# Side-chain swaps in an antibody Fv against a helix-turn-helix regulator

The target was a helix-turn-helix transcriptional regulator from Fastidiosibacteraceae: MSISKNKLSAAQAISEITGHLYFGDMVKSLRMCDNISQAEMARSIGISRQYLCNIESGERKADVELALKFAEYLKHPKEFFISRLLEDQLYTAGLDYTITLKAS

The starting binder was an antibody Fv: VH: EVKLVESGGDLVKPGGSLKLSCAASGFTFSNYEMSWVRQTPDKRLEWVATISKSGSNKYYPDSVKGRFTISRDNAKNTLYLQIDSLKSEDTAIYFCARDDDKAGMDYWGQGTSVTVSS VL: DIVMTQSPATLSVTPGDRVSLSCRASQTIGKFLHWYQQKSHESPRLLIKFAKTLESGIPSRFSGSGSGSDFTLSINSVEPEDVGVYYCQNDNGMPLTFGGGTKLEIK

Modelled complex:
Amino acid sequence: MSISKNKLSAAQAISEITGHLYFGDMVKSLRMCDNISQAEMARSIGISRQYLCNIESGERKADVELALKFAEYLKHPKEFFISRLLEDQLYTAGLDYTITLKAS
Amino acid sequence: EVKLVESGGDLVKPGGSLKLSCAASGFTFSNYEMSWVRQTPDKRLEWVATISKSGSNKYYPDSVKGRFTISRDNAKNTLYLQIDSLKSEDTAIYFCARDDDKAGMDYWGQGTSVTVSS
Amino acid sequence: DIVMTQSPATLSVTPGDRVSLSCRASQTIGKFLHWYQQKSHESPRLLIKFAKTLESGIPSRFSGSGSGSDFTLSINSVEPEDVGVYYCQNDNGMPLTFGGGTKLEIK
Repeated sequence: MSISKNKLSAAQAISEITGHLYFGDMVKSLRMCDNISQAEMARSIGISRQYLCNIESGERKADVELALKFAEYLKHPKEFFISRLLEDQLYTAGLDYTITLKAS
Repeated sequence: EVKLVESGGDLVKPGGSLKLSCAASGFTFSNYEMSWVRQTPDKRLEWVATISKSGSNKYYPDSVKGRFTISRDNAKNTLYLQIDSLKSEDTAIYFCARDDDKAGMDYWGQGTSVTVSS
Repeated sequence: DIVMTQSPATLSVTPGDRVSLSCRASQTIGKFLHWYQQKSHESPRLLIKFAKTLESGIPSRFSGSGSGSDFTLSINSVEPEDVGVYYCQNDNGMPLTFGGGTKLEIK
């Protein structure tokens, strides 16, 4: 299962400029592609608007539990969201790796 | 020009029902969340409902939950508020407001007056 | 629920005065605070969004400051047309809540 290329177009363009697709930018791009407001997503997931805003901007990092809620809400594969979360963490540490998750 | 016009306010008895309308023009109605905010006689403002762009998600404070129903008809550019089991504390001016993720409630109608009196 | 507390309740001033209106949230709301002005017999009007950003068409004498739980609306030189009630509003989570208002009047 993969995320639609059309839903990632803006995030991929930013990634090509910066050299990396940040988790927060991906979340924001997918939300905006579905025409969902930041306030609506925060309400539905049960977090403050400030918390979601900080995740999307990169000022706060999501944990695995929150990333799973994002994947469920935005209707995308949980494995993709978790791999992107982990890749972002590695990238911040200076490591440019690709992570593929496989269910056991 | 963005314009919001409320109607349907009236004098009603406790336990009654009322349906408020808000006609929207000057913007793409379906691209915005919409809210109802009431102003009580003491001039306090109280949020009473918000509806998502599509109308599929609706939100209320506990004070009105179960009695108020927000709805929208995007084909008619109209927002609605159904008020059931009216109480004296529902006496207020009811405003419809456009809710913008990047601006808060940036446009308000003129309001429609609801009075609940025995 | 996040309680928004405004002070003072009434502020009487002379044109040209610099004034500050206080708004305090019962818990942190970050930047998700908006200010509205309501003149007599009018609906509220958005003045300042996200604590500090002036809405288009609002005179530059208005400014906002603060973050977290303590917020201030300032008018650097009050004009007679500024008479009205000023409300702050929490937009960080539900329920959306308003302060009780500060009435600004001219002596």

The site centered on target Asn35 to Cys53. The heavy chain faced Asn35, Ser37 and Glu40, the light chain faced Gln50 and Cys53, and both reached Arg43 and Arg49. Binder residues are labeled heavy or light and numbered sequentially along each chain.

All structures were computed, and each statement about binding is a prediction from a modeled interface, not a measurement. Every step was compared with the incumbent, the best design up to that point.

## Step 1. Light Asp91→Glu + light Asn92→Gln

Light Asp91 formed a salt bridge with target Arg49, and light Asn92 hydrogen-bonded to the backbone of target Arg49 and Gln50. Introducing both swaps sharply lowered predicted affinity. The variant could not be placed reliably on the target. Each swap added one methylene while preserving the functional group, suggesting that reach mattered at one or both positions.

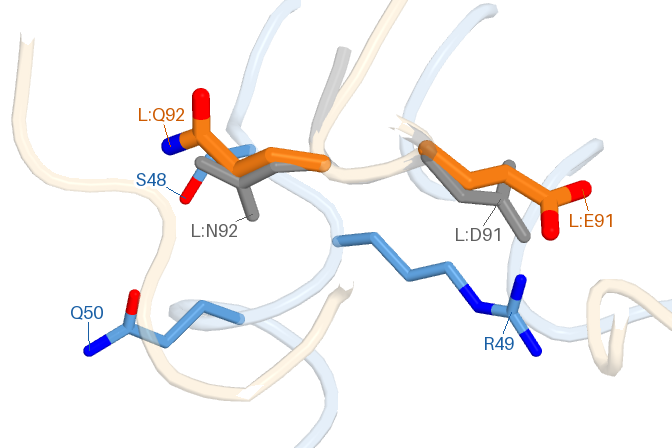
Light Asp91→Glu + light Asn92→Gln are overlaid on the incumbent's pose near target Arg49 and Gln50, with old side chains gray, new ones orange and target residues blue. These views use one predicted model apiece and draw its polar contacts as dashes; the text follows the consensus of the predictions, so the two can differ.

## Step 2. Heavy Asp101→Trp + light Gly30→Asp + light Asp91→Leu

Both original aspartates paired with target Arg49, heavy Asp101 also contacted target Ser37 through Ala39, and the light Gly30 backbone bonded to target Gln50. In this variant, the binder's predicted hold was far weaker. No dependable pose emerged. Replacing two carboxylates with hydrophobic groups probably left the arginine without charge partners.

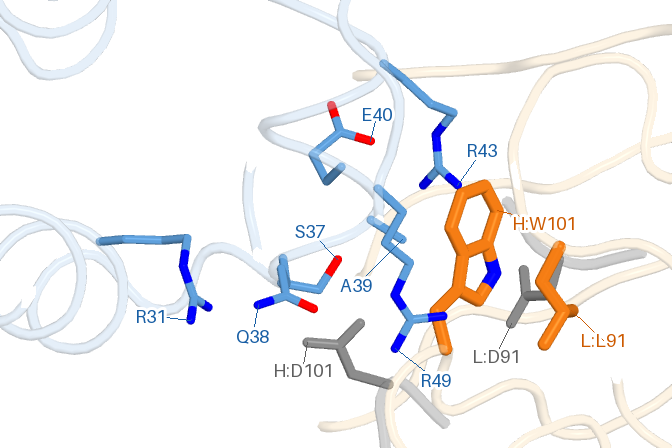
Heavy Asp101→Trp + light Asp91→Leu are overlaid on the incumbent's pose near target Ser37, Gln38 and Arg49.

## Step 3. Light Met94→Phe

Light Met94 lay against target Arg43. If phenylalanine was introduced here, binding was expected to weaken. The modeled arrangement was uncertain, so contacts offered no explanation.

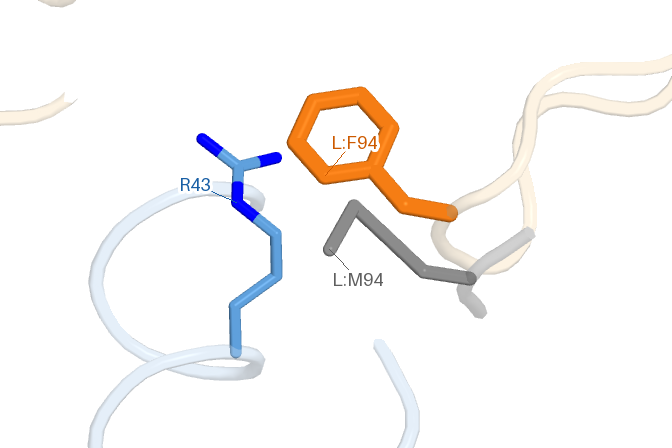
Light Met94→Phe is shown beside target Arg43.

## Step 4. Heavy Glu33→Asp + light Phe32→Met + light Met94→Asp

Heavy Glu33 bonded to target Ser37 and paired with target Arg43, which light Met94 also touched. Light Phe32 covered target Arg49, Gln50 and Cys53. Introducing the three swaps lowered predicted affinity and left the pose unresolved. Lost light-chain packing was a plausible cause, though no swap was isolated.

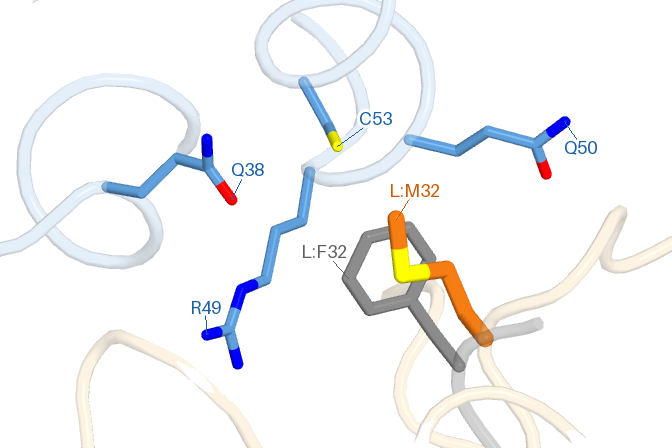
Light Phe32→Met is shown with target Arg49, Gln50 and Cys53.

## Step 5. Light Gly30→Asn

Light Gly30 hydrogen-bonded through its backbone to target Gln50. In the Gly30→Asn variant, the computed hold on the target was weaker. No reliable geometry was obtained, but the loop may have benefited from glycine's small size or backbone freedom.

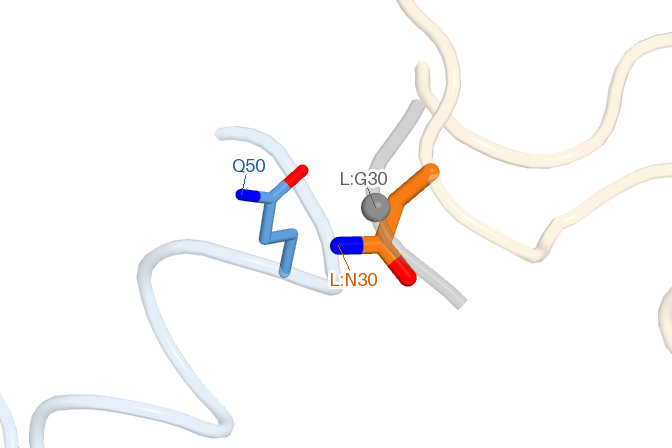
Light Gly30→Asn is shown beside target Gln50.

## Step 6. Heavy Asp101→Gly + light Thr28→Ile + light Gly30→Pro

Heavy Asp101 engaged target Ser37 through Ala39 and Arg49. Light Thr28 grazed target Gln50, to which light Gly30 bonded. If these swaps were introduced, binding was expected to weaken greatly. The pose was uncertain. Glycine removed a carboxylate and proline constrained the backbone, and either could have contributed.

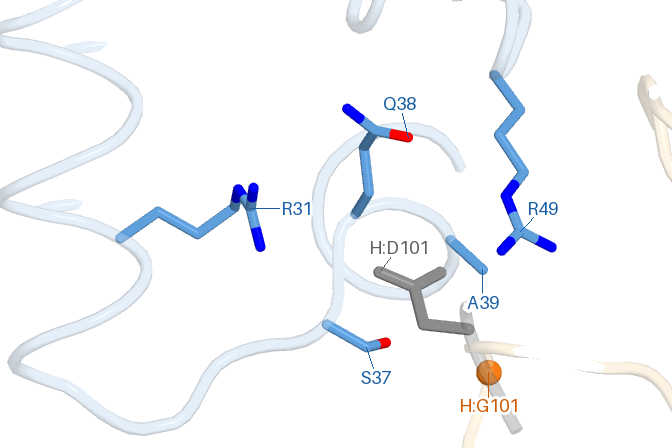
Heavy Asp101→Gly is shown with target Ser37, Gln38 and Arg49.

## Step 7. Heavy Ser52→Asn + light Thr28→Asp

Heavy Ser52 scarcely reached target Glu40, and light Thr28 only brushed target Gln50. Introducing the pair raised predicted affinity, and the variant became the incumbent.

Heavy Asn52 rested against target Glu40 and hydrogen-bonded to it, while light Asp28 stayed peripheral. Heavy Tyr59 lost its contacts with that glutamate, and light Gly30 lost its bond to target Gln50. The longer amide, a suitable donor for a carboxylate, offered the likeliest explanation, although it was not tested alone.

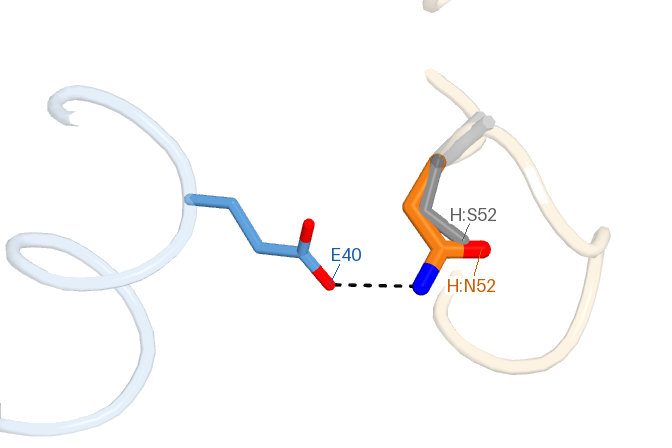
Heavy Ser52→Asn is shown beside target Glu40.

## Step 8. Heavy Lys53→Gly + light Phe32→Met + light Asp91→Asn

Heavy Lys53 bonded to target Asn35, light Phe32 covered target Arg49, Gln50 and Cys53, and light Asp91 paired with that arginine. In this variant, the predicted hold was much weaker, with no trustworthy pose. Asparagine kept aspartate's size without its charge, so a lost salt bridge may have compounded lost packing.

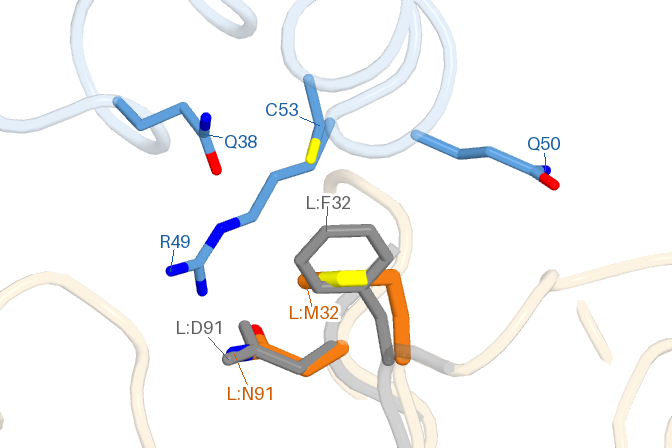
Light Phe32→Met + light Asp91→Asn are overlaid on the incumbent's pose near target Arg49, Gln50 and Cys53.

## Step 9. Light Ile29→Pro + light Phe50→Tyr

Light Ile29 and Phe50 made marginal contact with target Gln50 and Arg49, respectively. If both were swapped, binding was expected to weaken.

Light Tyr50 and Asn92 gained hydrogen bonds to target Arg49, and light Lys31 gained one to target Gln50. Light Pro29 made no stable contact, and heavy Lys53 lost its bond to the target Asn35 backbone. Loop strain from proline may have outweighed the added bonds.

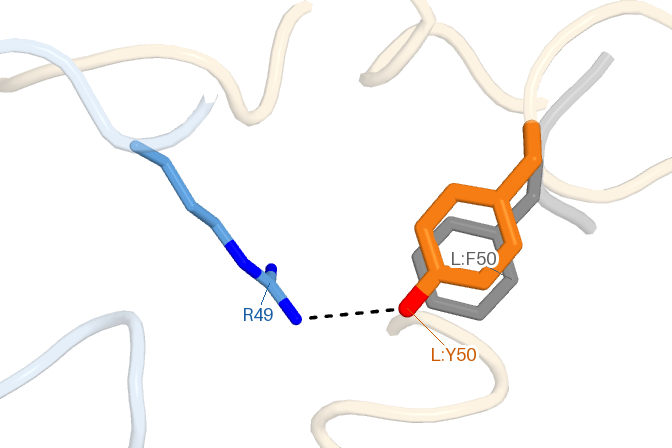
Light Phe50→Tyr is shown beside target Arg49.

## Step 10. Heavy Tyr59→Phe

Heavy Tyr59 leaned on target Arg43 but no longer bonded to target Glu40. Introducing Tyr59→Phe raised predicted affinity, and the swap was carried forward.

The ring now packed against both residues. Heavy Asn57 gained a bond to target Ser44, while heavy Lys53 lost one to the target Asn35 backbone. Burying an unpaired hydroxyl is costly, so removing it probably let the ring settle against the aliphatic parts of the two charged side chains.

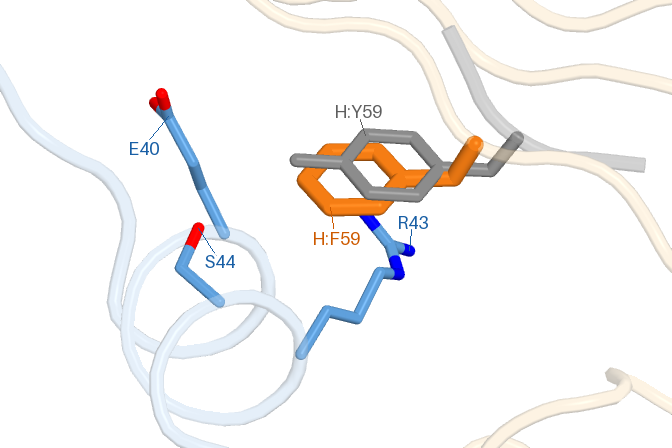
Heavy Tyr59→Phe is shown with target Glu40, Arg43 and Ser44.

## Step 11. Heavy Glu33→Asp + heavy Ala103→Gly

Heavy Glu33 bonded to target Ser37 and paired with target Arg43, but sat near the like-charged target Glu40. Heavy Ala103 had no persistent contact. In this variant, the predicted hold was stronger, and it became the incumbent.

Heavy Asp33 kept the serine bond and the acidic neighbor but lost the salt bridge, and heavy Gly103 remained out of contact. Light Phe50 gained packing against target Arg49, while heavy Lys53 lost its remaining bond to target Asn35. These contacts did not readily explain the gain.

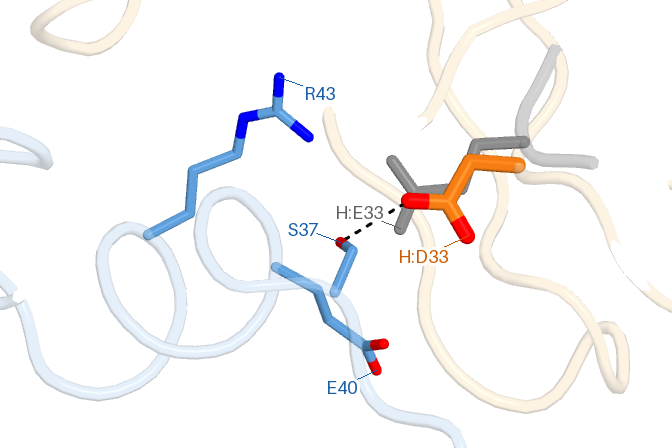
Heavy Glu33→Asp is shown with target Ser37, Glu40 and Arg43.

## Step 12. Heavy Phe59→Leu + heavy Asp101→Asn + light Asn92→Pro

Heavy Phe59 lay across target Glu40 and Arg43, heavy Asp101 bridged target Arg31 and Arg49, and light Asn92 bonded to the target backbone. If all three were swapped, binding was expected to fall steeply. No pose was dependable, but losing a ring and a charge while constraining the backbone could have disrupted several contacts at once.

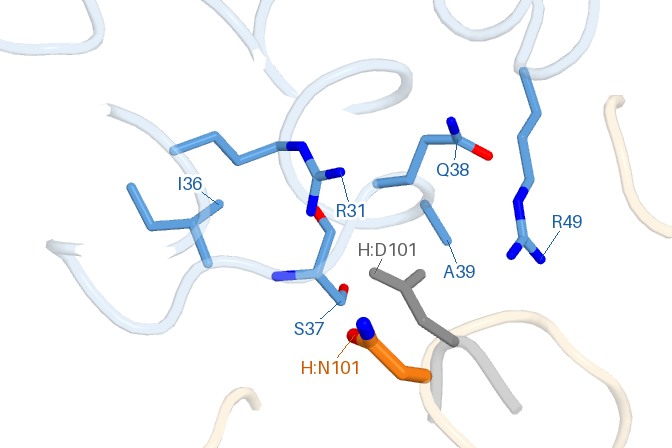
Heavy Asp101→Asn is overlaid on the incumbent's pose near target Arg31, Gln38 and Arg49.

## Step 13. Light Met94→Phe

Light Met94 still rested on target Arg43. Introducing Met94→Phe into this incumbent lowered predicted affinity, as in step 3. The phenylalanine touched target Ala39 and Arg43 and made a backbone hydrogen bond to the latter, but light Phe50 lost its packing against target Arg49. The rigid ring may have shifted the light chain.

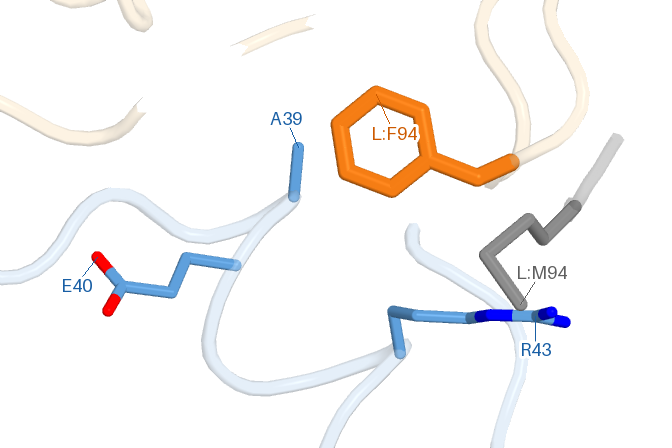
Light Met94→Phe is shown with target Ala39, Glu40 and Arg43.

## Step 14. Heavy Asn52→Gly + light Gly30→Lys + light Asp91→Phe

Heavy Asn52 bonded to target Glu40, light Gly30 skimmed target Gln50, and light Asp91 paired with target Arg49. In this variant, the computed hold was far weaker. Its placement was unreliable, plausibly because both charged target residues had lost a partner.

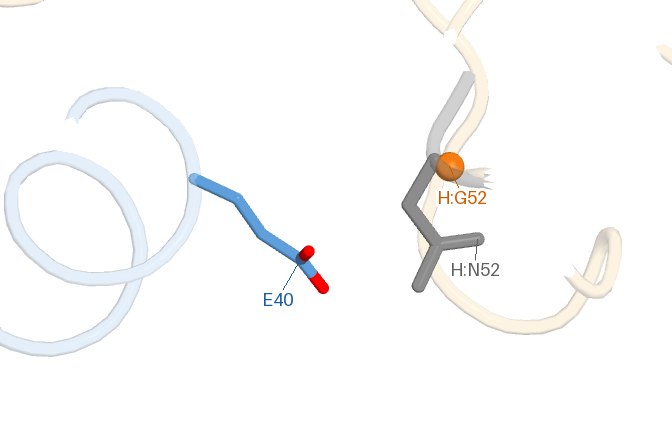
Heavy Asn52→Gly is overlaid on the incumbent's pose near target Glu40.

## Step 15. Heavy Asp33→Asn + light Asp28→Leu

Heavy Asp33 bonded to target Ser37 near target Glu40, and light Asp28 grazed target Gln50. If both acids were replaced, binding was expected to weaken greatly.

Heavy Asn33 kept the serine bond without the repulsion, and light Leu28 had no lasting contact. Heavy Lys53 regained bonds to target Asn35, and heavy Phe59 traded target Glu40 for Ser44. The contacts did not account for so large a loss, but two fewer negative charges may have reduced attraction to the site's arginines.

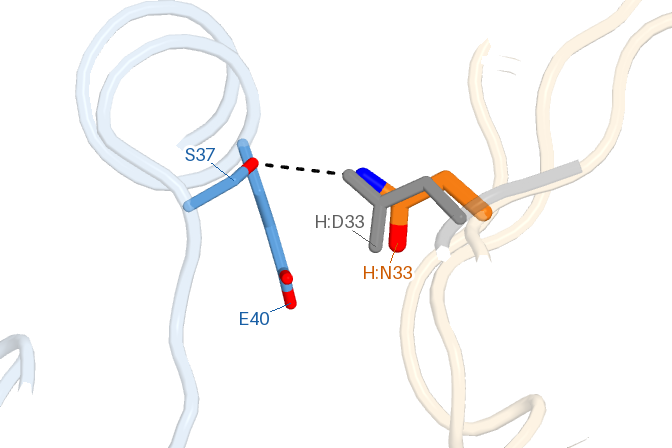
Heavy Asp33→Asn is shown with target Ser37 and Glu40.

## Step 16. Heavy Lys102→Asp + light Met94→Phe + light Pro95→Thr

Of these residues, only light Met94 consistently touched the target, at Arg43. Introducing the three swaps raised predicted affinity, and all were carried forward.

Light Phe94 packed against target Arg43 and bonded to it through the backbone. Heavy Asp102 just reached target Arg49, and light Thr95 made no steady contact. Because phenylalanine alone had twice fared worse, the gain apparently depended on its companions. The charge reversal may have suited the arginine, or removing proline may have helped the loop accommodate the ring.

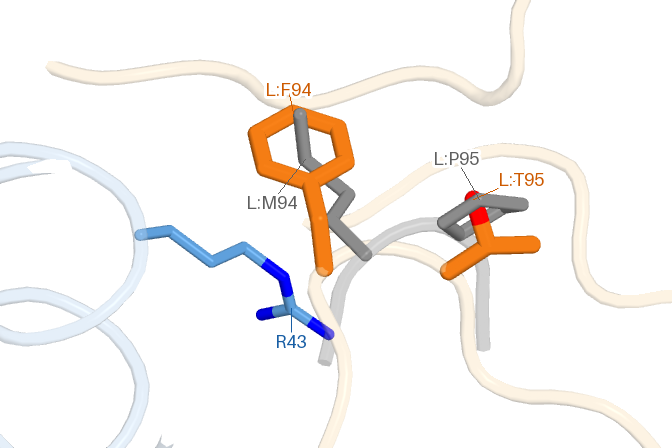
Light Met94→Phe + light Pro95→Thr are shown beside target Arg43.

## Step 17. Heavy Asn52→Arg + heavy Lys53→Gln + light Asp28→Gln

Heavy Asn52 bonded to target Glu40, heavy Lys53 lay against target Asn35, and light Asp28 brushed target Gln50. In this variant, the predicted hold was much weaker, and the pose was unresolved. Although arginine can pair with glutamate, it may have been too bulky here.

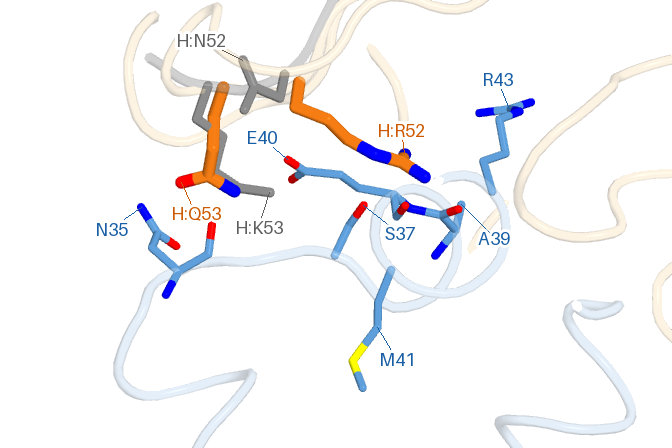
Heavy Asn52→Arg + heavy Lys53→Gln are overlaid on the incumbent's pose near target Asn35 and Glu40.

## Step 18. Light Ile29→Gly + light Lys31→Ser

Light Ile29 and Lys31 made glancing contact with target Gln50 and Cys53, respectively. If both were swapped, binding was expected to weaken. Light Gly29 lost contact, while light Ser31 gained bonds to target Gln50 and light Asn92 to the target Arg49 backbone. As in step 9, removing the isoleucine may have deprived the loop of internal support.

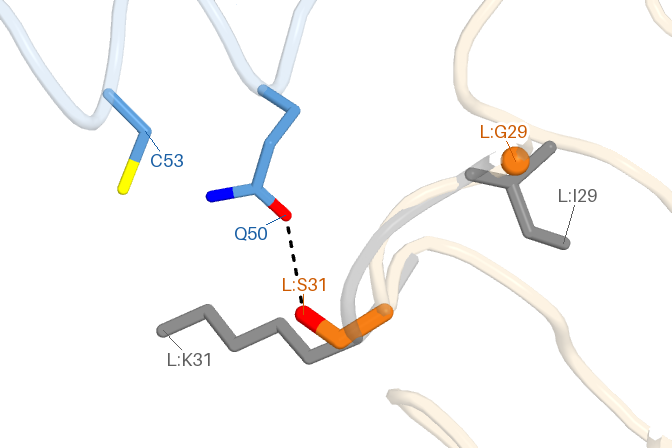
Light Ile29→Gly + light Lys31→Ser are shown with target Gln50 and Cys53.

## Final design and the target's preferences

The step 16 variant was best overall, with a confidently modeled interface and far better predicted binding than the start: VH: EVKLVESGGDLVKPGGSLKLSCAASGFTFSNYDMSWVRQTPDKRLEWVATINKSGSNKFYPDSVKGRFTISRDNAKNTLYLQIDSLKSEDTAIYFCARDDDDGGMDYWGQGTSVTVSS VL: DIVMTQSPATLSVTPGDRVSLSCRASQDIGKFLHWYQQKSHESPRLLIKFAKTLESGIPSRFSGSGSGSDFTLSINSVEPEDVGVYYCQNDNGFTLTFGGGTKLEIK

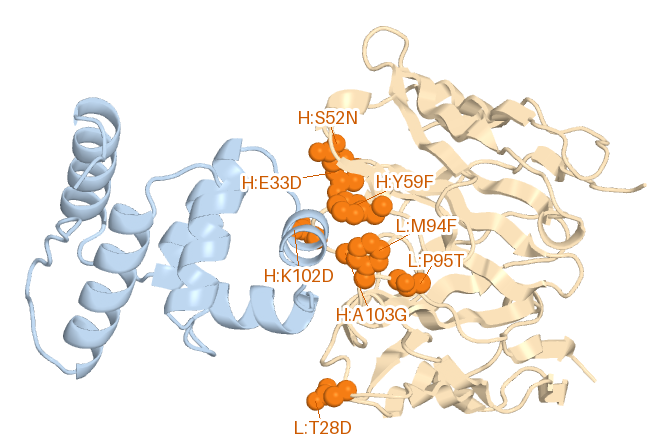
The final complex is shown with the target pale blue, the binder pale orange and side chains that differ from the start as orange spheres.

Around target Arg49 and Gln50, the predictions favored a short acid at light 91, an aromatic ring at light 32 and the hydrogen bonds of light Asn92. They also favored heavy Asp101, although it finally kept only a backbone bond. Every variant that replaced light Asp91 or heavy Asp101 fared far worse, always alongside other swaps.

Around target Glu40 and Arg43, they favored compact amide donors at heavy 52 and 57 and a hydroxyl-free ring at heavy 59. A short acid at heavy 33 served target Ser37, and heavy Lys53 rested on target Asn35. Phenylalanine at light 94 was favored only in the company of heavy Asp102 and light Thr95.

The predictions argued against stripping acids from the binder or replacing light Ile29 or Gly30. Extra hydrogen bonds were no assurance of better predicted binding when the swaps also disturbed a likely loop support.